# A nanobody against a ChrR-like cupin domain

The target, a ChrR-like cupin domain-containing protein: MQLANFNGIVSNLLDNITPVEITKGVSQYILWKNNDGKLTAIYKFEKNSKLPFLDEHNLFDEHIFVISGVFNDGNKKYKEGSFIINPKGTSHIPQSEEGCTILVTNE

The starting nanobody: EVQLLESGGGLVQPGGSLRLSCAASGFTVSDYYMSWVRQAPGKGPEWVSGINRGDGSAYYARSVEGRFTISRDNSKNTLYLQMNSLRAEDTAVYYCAKYPERPSMQQLWKFDHRGQGTLVTVSS

Predicted structure:
């Protein structure tokens, strides 16, 4: 759900978001979305969790910021504080051996 | 036109079994990532299980792993969910969902299509 105010500012509080488990051990917290399919979301990966399909970046560039833990895209591991741009047309298999929390946006 | 028709729901006692079917038309089931999603009264949607295109690798939510089996029959163009050892918390409307040929984590809730759903009630 998206909240808007009179001056166009949109805000959301993570504690107010009911997460959706998108697969075993991976929870999605939607912060914002638009009608074109762009999404801003937090993903929390539990220890040893893995997306069960190839994540394709078909519509938009994908930007990832690693808030905590270690994000593994199936080819490379990214530690806390990493910023990653996945250009349109690329794919990966998001996972985490030790667990992680990432912020993901579409551009 | 793409159509999905779920069936096989009903009233069942705890510990019982049901098999849900999703008859598909307008596309070939094995060409797409397909899933079962459920929605209990007063709750948001919950992903239950998915099956990859091609090799048919199957994946399950933690809450159903070991009890539910997703499958497909390509000759009938039909997706199935075998539900065993049913519990009261499995009570929900179950939907089968067709995704784009190449799904994206960021667009999982943007289904290409889903059916009207079939109700499963688990109570004594």
């Amino acid at each position: 759900m998206q909240l808007a105010n009179f001056n166009g500012i949109v805000s959301n509080l993570l504690d107010n978001i009911t997460p959706v488990e998108i697969t075993k051990g991976v929870s999605q917290y939607i912060l914002w979305k638009n009608n074109d399919g762009k999404l801003t979301a937090i993903y929390k990966f539990e220890k040893n969790s893995k997306l069960p399909f190839l994540d394709e970046h078909n519509l938009f560039d994908e930007h990832i910021f690693v808030i905590s833990g270690v994000f593994n895209d199936g080819n490379k591991k990214y530690k806390e504080g990493s910023f990653i741009i996945n250009p349109k047309g690329t794919s990966h298999i998001p996972q985490s051996e030790e667990g992680c929390t990432i912020l993901v946006t579409n551009e | 036109e793409v159509q999905l028709l779920e069936s096989g729901g009903g009233l069942v006692q705890p510990g019982g079994s049901l098999r849900l079917s999703c008859a598909a038309s307008g596309f070939t089931v094995s060409d797409y990532y397909m899933s079962w999603v459920r929605q209990a009264p007063g709750k948001g949607p919950e992903w239950v299980s998915g099956i990859n295109r091609g090799d048919g690798s199957a994946y399950y939510a933690r809450s159903v792993e070991g009890r539910f089996t997703i499958s497909r029959d390509n000759s009938k163009n039909t997706l199935y969910l075998q539900m065993n050892s049913l519990r009261a918390e499995d009570t929900a409307v179950y939907y089968c969902a067709k995704y784009p040929e190449r799904p994206s984590m960021q667009q999982l809730w943007k289904f290409d299509h889903r059916g009207q759903g079939t109700l499963v009630t688990v109570s004594s």

Residues are numbered sequentially along each chain, without an antibody numbering scheme. All structures and binding effects here are computed, not measured, and may be mistaken.

The site spans several target strands and their connecting loops. From the binder's CDR3, Met105 lies among target Ile22, Tyr43, Leu51 and Pro94, while Gln106 meets target Leu39, Tyr43, Val104 and Asn106. Binder Tyr33, Pro103 and Leu108 gather around target Phe53, and CDR2 meets the adjacent Pro52. In the framework, Trp47 rests on target Ile22 and Thr23, while Arg62 and Glu65 form salt bridges with target Glu46 and Lys24, respectively.

## 1. Tyr33→Lys/Glu101→Lys/Arg102→Lys

In the starting binder, Tyr33 touches target Phe53 and Glu101 has no lasting target contact. Arg102 forms a salt bridge with target Glu56, and its backbone hydrogen-bonds to Asn58. Replacing all three with lysine seems to enhance predicted affinity, and this mutant becomes the running best.

Lys33 still touches Phe53. Lys102 keeps both neighbours, but the salt bridge with Glu56 passes to binder Arg53, and binder Ser104 loses its bond to the Glu56 backbone. The rearranged charge pairing may help, though no single substitution can be credited.

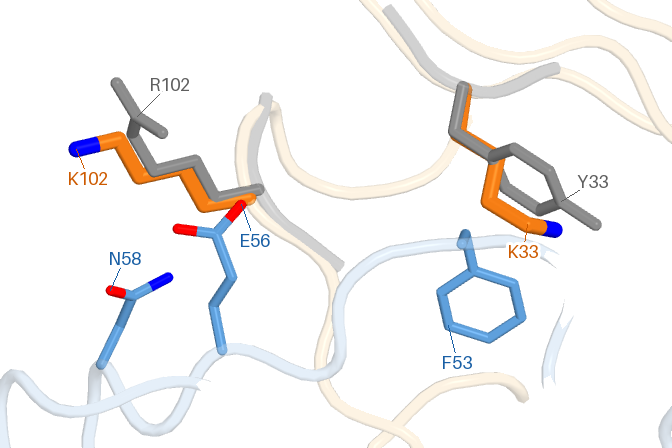
Arg102→Lys and Tyr33→Lys, with old side chains in gray, new ones in orange, and target Phe53, Glu56 and Asn58 in blue. Dashes in these pictures mark polar contacts in a single prediction; some don't hold up in repeat predictions, and the text doesn't count them.

## 2. Gln106→Phe

Binder Gln106 hydrogen-bonds to target Tyr43 and Asn106 and to the backbones of Leu39 and Val104, packing against them as well. Relative to the running best, phenylalanine is predicted to be highly detrimental to binding.

The mutant has no reliable modelled pose. A phenyl ring can replace none of the amide's hydrogen bonds, and its bulk probably adds to the cost.

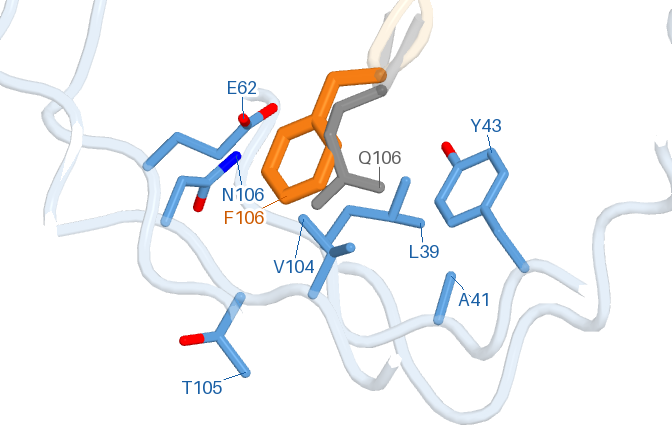
Gln106→Phe among target Leu39, Tyr43, Val104 and Asn106.

## 3. Lys33→Phe/Gln107→Ile

Lys33 in CDR1 lies against target Phe53, while Gln107 in CDR3 hydrogen-bonds to target Asn106 and the Gly37 backbone. Versus the running best, this double mutant is expected to bind far worse.

No dependable complex emerges. Isoleucine removes a polar group and adds branching beside the loop backbone, which may be unfavorable, but its effect cannot be separated from that of Phe33.

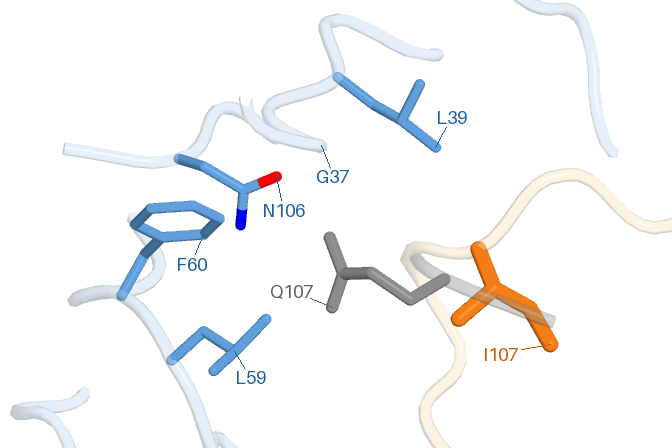
Gln107→Ile near target Gly37, Leu59 and Asn106.

## 4. Met105→Phe/Gln106→Val

Binder Met105 occupies the hydrophobic pocket of target Ile22, Tyr43, Leu51 and Pro94, beside the hydrogen-bond network of Gln106. Against the running best, these substitutions are predicted to leave a much poorer binder.

Its placement on the target is uncertain. A rigid ring may fit badly where methionine can bend, and valine has neither the reach nor the polarity of glutamine.

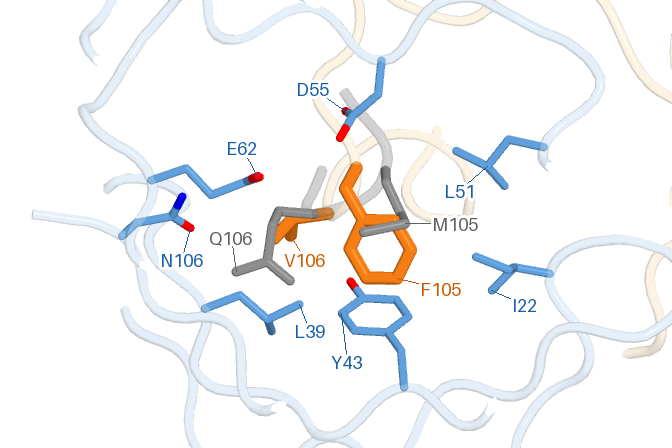
Met105→Phe/Gln106→Val, laid onto the earlier design's pose, with target Leu39, Tyr43, Leu51 and Asn106.

## 5. Asn52→Trp/Tyr59→Phe/Met105→Phe

In CDR2, Asn52 hydrogen-bonds to the backbone of target Pro52, and Tyr59 leans on the same proline. Changing both along with the pocket residue Met105 seems to diminish predicted affinity sharply.

The contacts cannot be read with confidence. Phe105 is shared with the preceding mutant and is a plausible culprit, but crowding by Trp52 could matter as much.

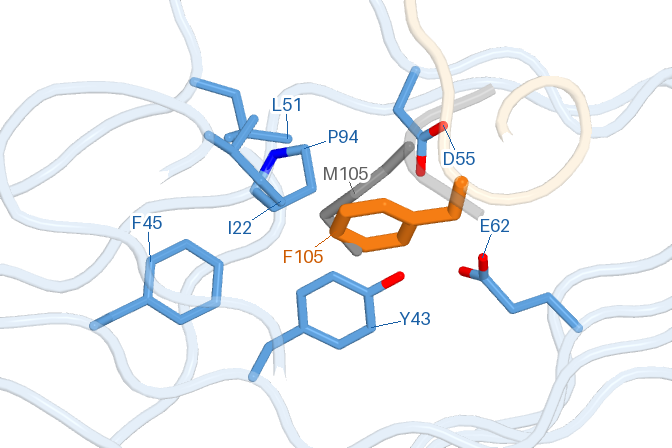
Met105→Phe with target Ile22, Tyr43, Leu51 and Pro94.

## 6. Pro103→Tyr/Met105→Trp/Lys110→Phe

Binder Pro103 touches target Phe53 and pairs backbone to backbone with Glu56. Met105 sits in its pocket, and Lys110 contacts target Gly37 and bonds to the Asn35 backbone. The aromatic replacements are expected to be strongly detrimental to binding relative to the running best.

No convincing pose is found. Three large rings may be more than this closely fitted loop can accommodate.

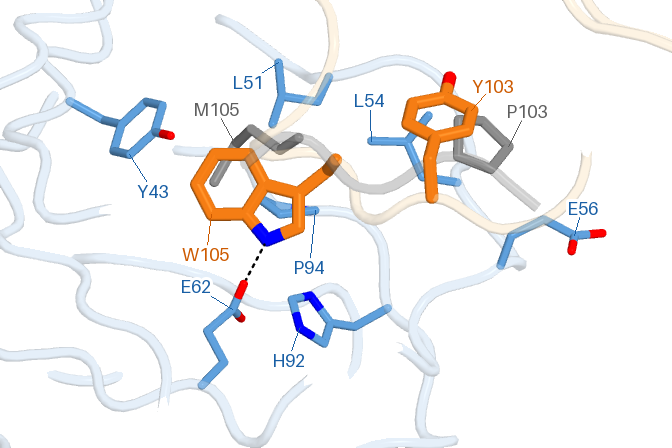
Met105→Trp and Pro103→Tyr beside target Tyr43, Leu51, Glu56 and Pro94.

## 7. Ser104→Arg

Ser104 in CDR3 hydrogen-bonds to target Asp55. Versus the running best, the arginine mutant is computed to bind much worse.

Arg104 forms no salt bridge with Asp55. It extends instead along target Asn58, Leu59 and Phe60 and bonds to the Gly37 backbone. Binder Trp109 gains contact with target Ile30, but Gln107 loses its bond to target Asn106 and Lys110 leaves Gly37. The long side chain probably finds room only by disturbing the surrounding loop.

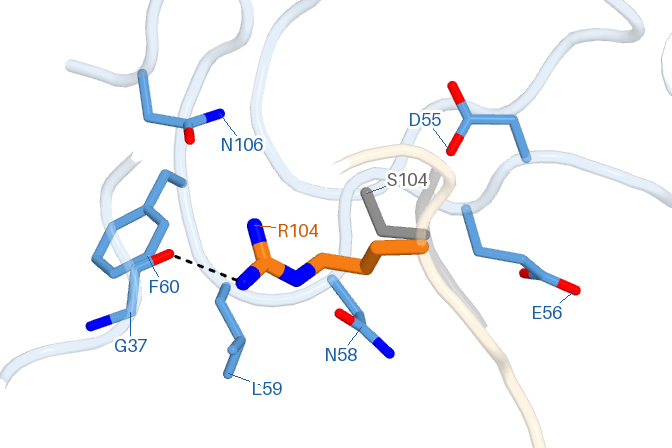
Ser104→Arg with target Gly37, Asp55, Asn58, Leu59 and Phe60.

## 8. Lys102→Val/Phe111→Ile

Binder Lys102 lies along target Glu56, its backbone bonded to Asn58, and binder Phe111 touches target Leu59. Against the running best, this pair is predicted to make the nanobody a far poorer binder.

The model settles on no clear binding mode. Both replacements are shorter and β-branched, which could reshape CDR3, and valine also removes a positive charge beside an acidic residue.

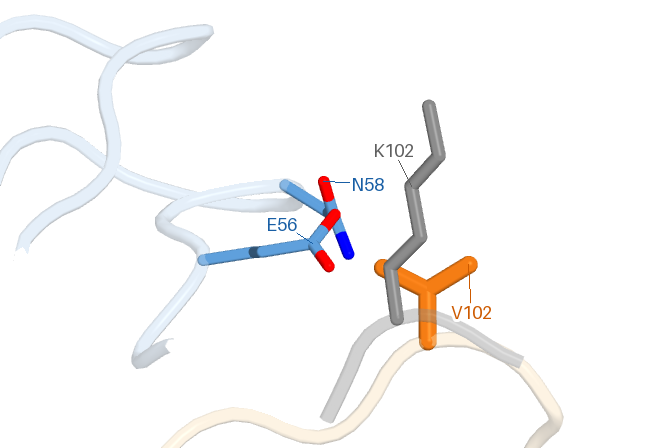
Lys102→Val beside target Glu56 and Asn58.

## 9. Tyr59→Lys/Phe111→His

The rings of binder Tyr59 and Phe111 rest on target Pro52 and Leu59, respectively. Exchanging them for lysine and histidine seems to reduce modelled affinity greatly.

Without a trustworthy pose, the reason is tentative: both target partners are nonpolar, and the more polar replacements may cover them poorly.

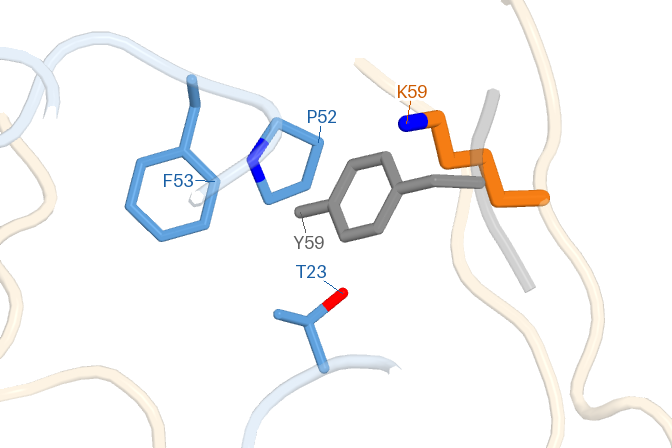
Tyr59→Lys near target Thr23, Pro52 and Phe53.

## 10. Asn52→Trp/Ser104→Tyr

Binder Asn52 and Ser104 are small hydrogen-bonding partners of the target's Pro52 backbone and Asp55, respectively. Relative to the running best, enlarging both is predicted to be very harmful to binding.

The bound arrangement is unresolved. Tyrosine, like arginine, may be too large for position 104, although Trp52 could also account for the loss.

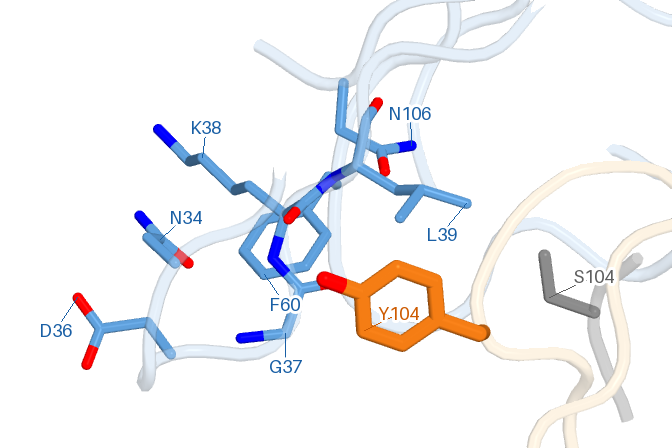
Ser104→Tyr, laid onto the earlier design's pose, with target Gly37, Leu39, Phe60 and Asn106.

## 11. Met105→Arg/Gln106→His

Binder Met105 and Gln106 both press against target Tyr43, the first in the hydrophobic pocket and the second amid hydrogen bonds. Versus the running best, this mutant is expected to bind far more weakly.

It cannot be placed reliably. Burying arginine's charge in a nonpolar pocket would be costly, and histidine probably cannot reproduce glutamine's bonding geometry.

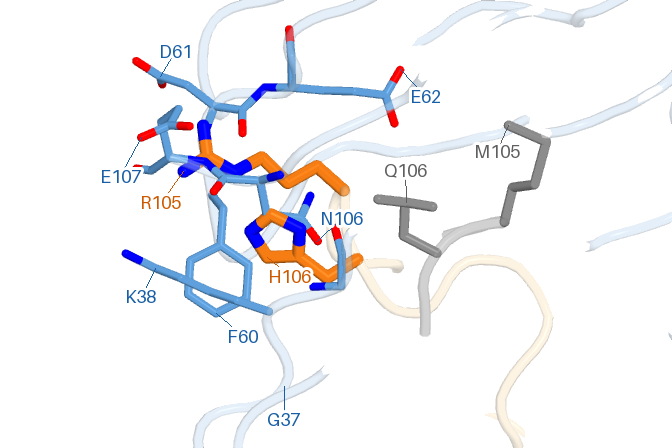
Met105→Arg/Gln106→His, laid onto the earlier design's pose, with target Leu39, Phe60, Glu62 and Asn106.

## 12. Asn52→Trp/Gln106→Asn

Binder Asn52 bonds to the target backbone at Pro52, and Gln106 does so at Leu39 and Val104. Against the running best, enlarging the first and shortening the second is predicted to give a much weaker binder.

No well-defined complex results. Asparagine retains the amide but may fall short of its partners. Because Trp52 is also present, that length effect remains unproven.

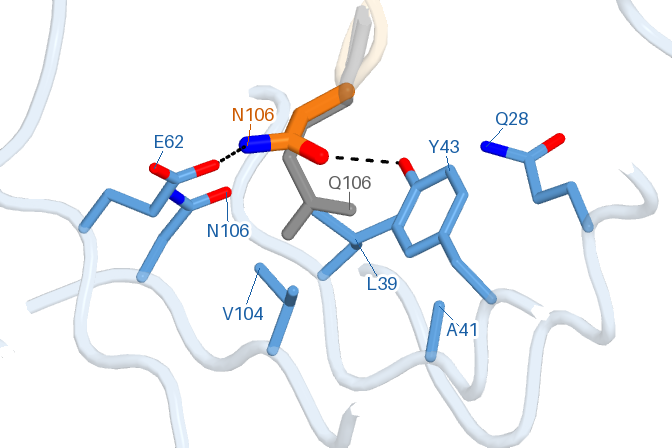
Binder Gln106→Asn among target Leu39, Tyr43, Val104 and Asn106.

## 13. Met105→Ile/Lys110→Leu

Binder Met105 spans the pocket from target Ile22 to Pro94, while Lys110 reaches target Asn35 and Gly37. The two aliphatic replacements seem to lower computed affinity steeply.

Ile105 keeps the backbone hydrogen bonds to target Tyr43 and Asp55 and touches Tyr43, Leu51, Phe53 and Asp55, but loses Ile22 and Pro94. Leu110 stays against Gly37 without the bond to Asn35. Isoleucine may fill the pocket less deeply despite being hydrophobic, though either substitution could be responsible.

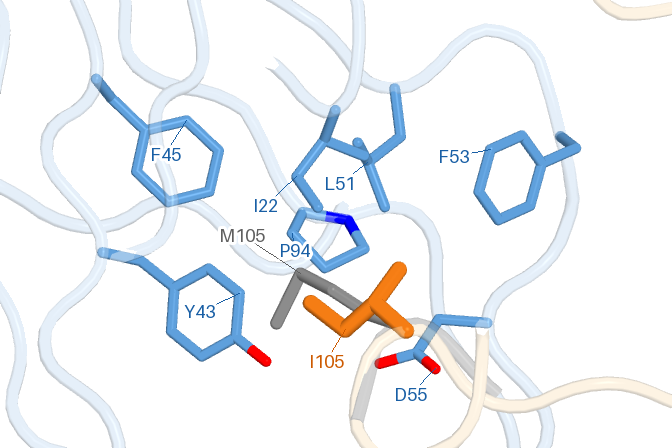
Met105→Ile with target Ile22, Tyr43, Leu51, Phe53 and Pro94.

## 14. Asn52→Met

Here binder Asn52, the hydrogen-bond partner of the target's Pro52 backbone, changes alone. Relative to the running best, methionine is expected to be severely detrimental to binding.

The mutant lacks a credible pose. The position probably needs a compact polar side chain, which would also fit the large predicted losses in every mutant carrying Trp52.

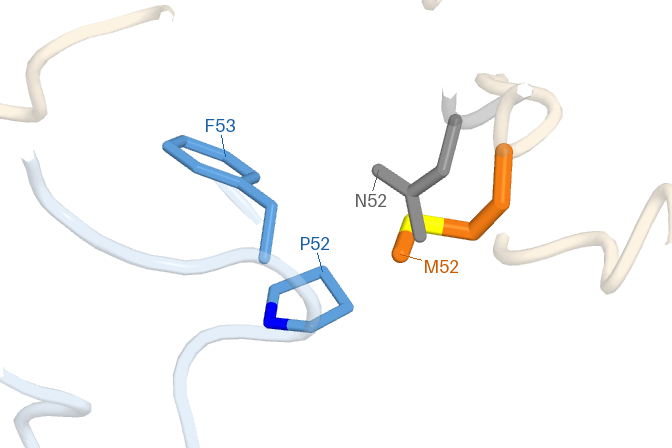
Binder Asn52→Met beside target Pro52 and Phe53.

## 15. Leu108→Phe

Leu108 in CDR3 lies against target Phe53. Versus the running best, the phenylalanine mutant is predicted to bind better, and the substitution is carried forward.

Phe108 touches both Ile22 and Phe53 of the target, and binder Trp109 gains a hydrogen bond to target Gln28. The larger ring plausibly bridges this hydrophobic surface more fully. That appears to outweigh the loss of the bonds from binder Lys102 and Ser104 to target Asn58 and Asp55, and of Lys110's contact with Gly37.

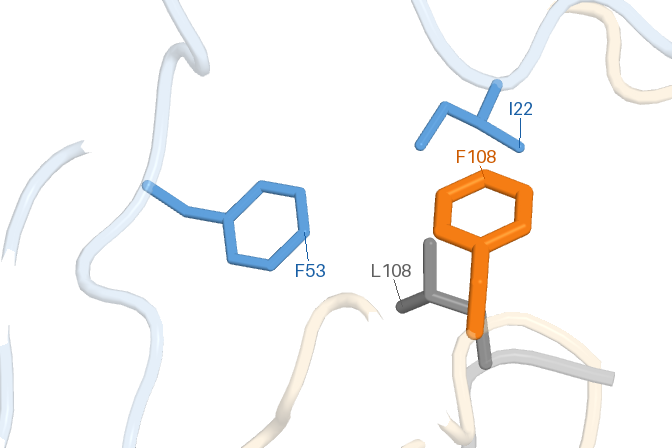
Leu108→Phe with target Ile22 and Phe53.

## 16. Pro103→Met/Lys110→Asp

Binder Pro103 touches target Phe53 and pairs with the Glu56 backbone, while Lys110 now has no persistent target contact. Against the running best, these substitutions are predicted to yield a better binder, and both are kept.

Met103 preserves proline's contacts, and Asp110 forms a salt bridge with the target's Lys33. Binder Ser104 gains backbone pairing with Glu56, although Met105 loses target Ile22 and Gln107 its bond to target Asn106. The new charge pair and backbone bond probably help, but neither substitution is tested alone.

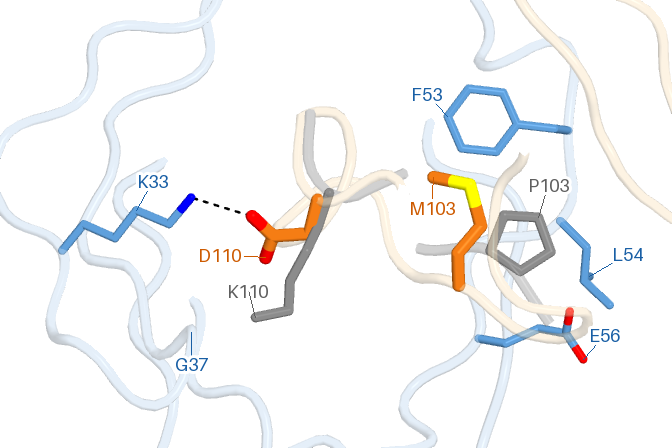
Pro103→Met/Lys110→Asp with target Lys33, Gly37, Phe53 and Glu56.

## The design and its target

The best design overall carries Tyr33→Lys/Glu101→Lys/Arg102→Lys/Pro103→Met/Leu108→Phe/Lys110→Asp. It is predicted to bind far better than the starting nanobody, with a confidently modelled interface.

Its sequence: EVQLLESGGGLVQPGGSLRLSCAASGFTVSDYKMSWVRQAPGKGPEWVSGINRGDGSAYYARSVEGRFTISRDNSKNTLYLQMNSLRAEDTAVYYCAKYPKKMSMQQFWDFDHRGQGTLVTVSS

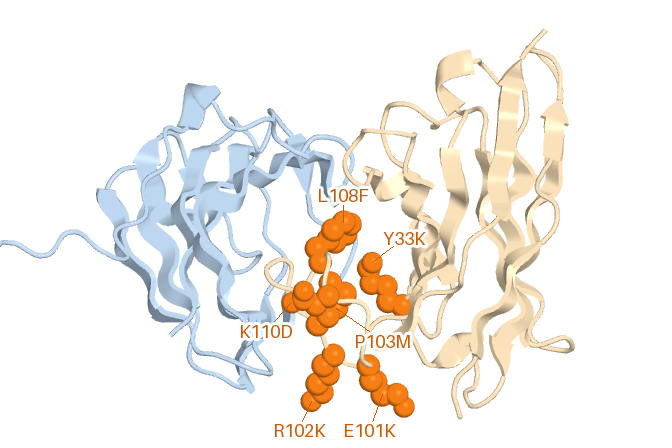
The whole final complex, with the target pale blue, the binder pale orange and side chains that differ from the start as orange spheres.

The predictions favor an interface centred on CDR3, with backbone hydrogen bonds from binder positions 103 to 105. Methionine suits position 105, in the pocket of target Tyr43, Leu51 and Pro94, although it is never changed alone. Single substitutions support keeping binder Gln106 and Asn52, probably for amides that reach the target backbone. They also support Ser104, where small size may matter more than the dispensable bond to target Asp55.

Around this core, the predictions favor phenylalanine at binder position 108, against target Ile22 and Phe53. They also favor Met103 together with an acidic residue at 110 facing target Lys33, and positive charge near target Glu56. They argue against bulky replacements at binder positions 52 and 104, aromatic, branched or charged ones at 105, and loss of glutamine at 106. On the weaker evidence of combined substitutions, the rings of Tyr59 and Phe111 are also best left in place.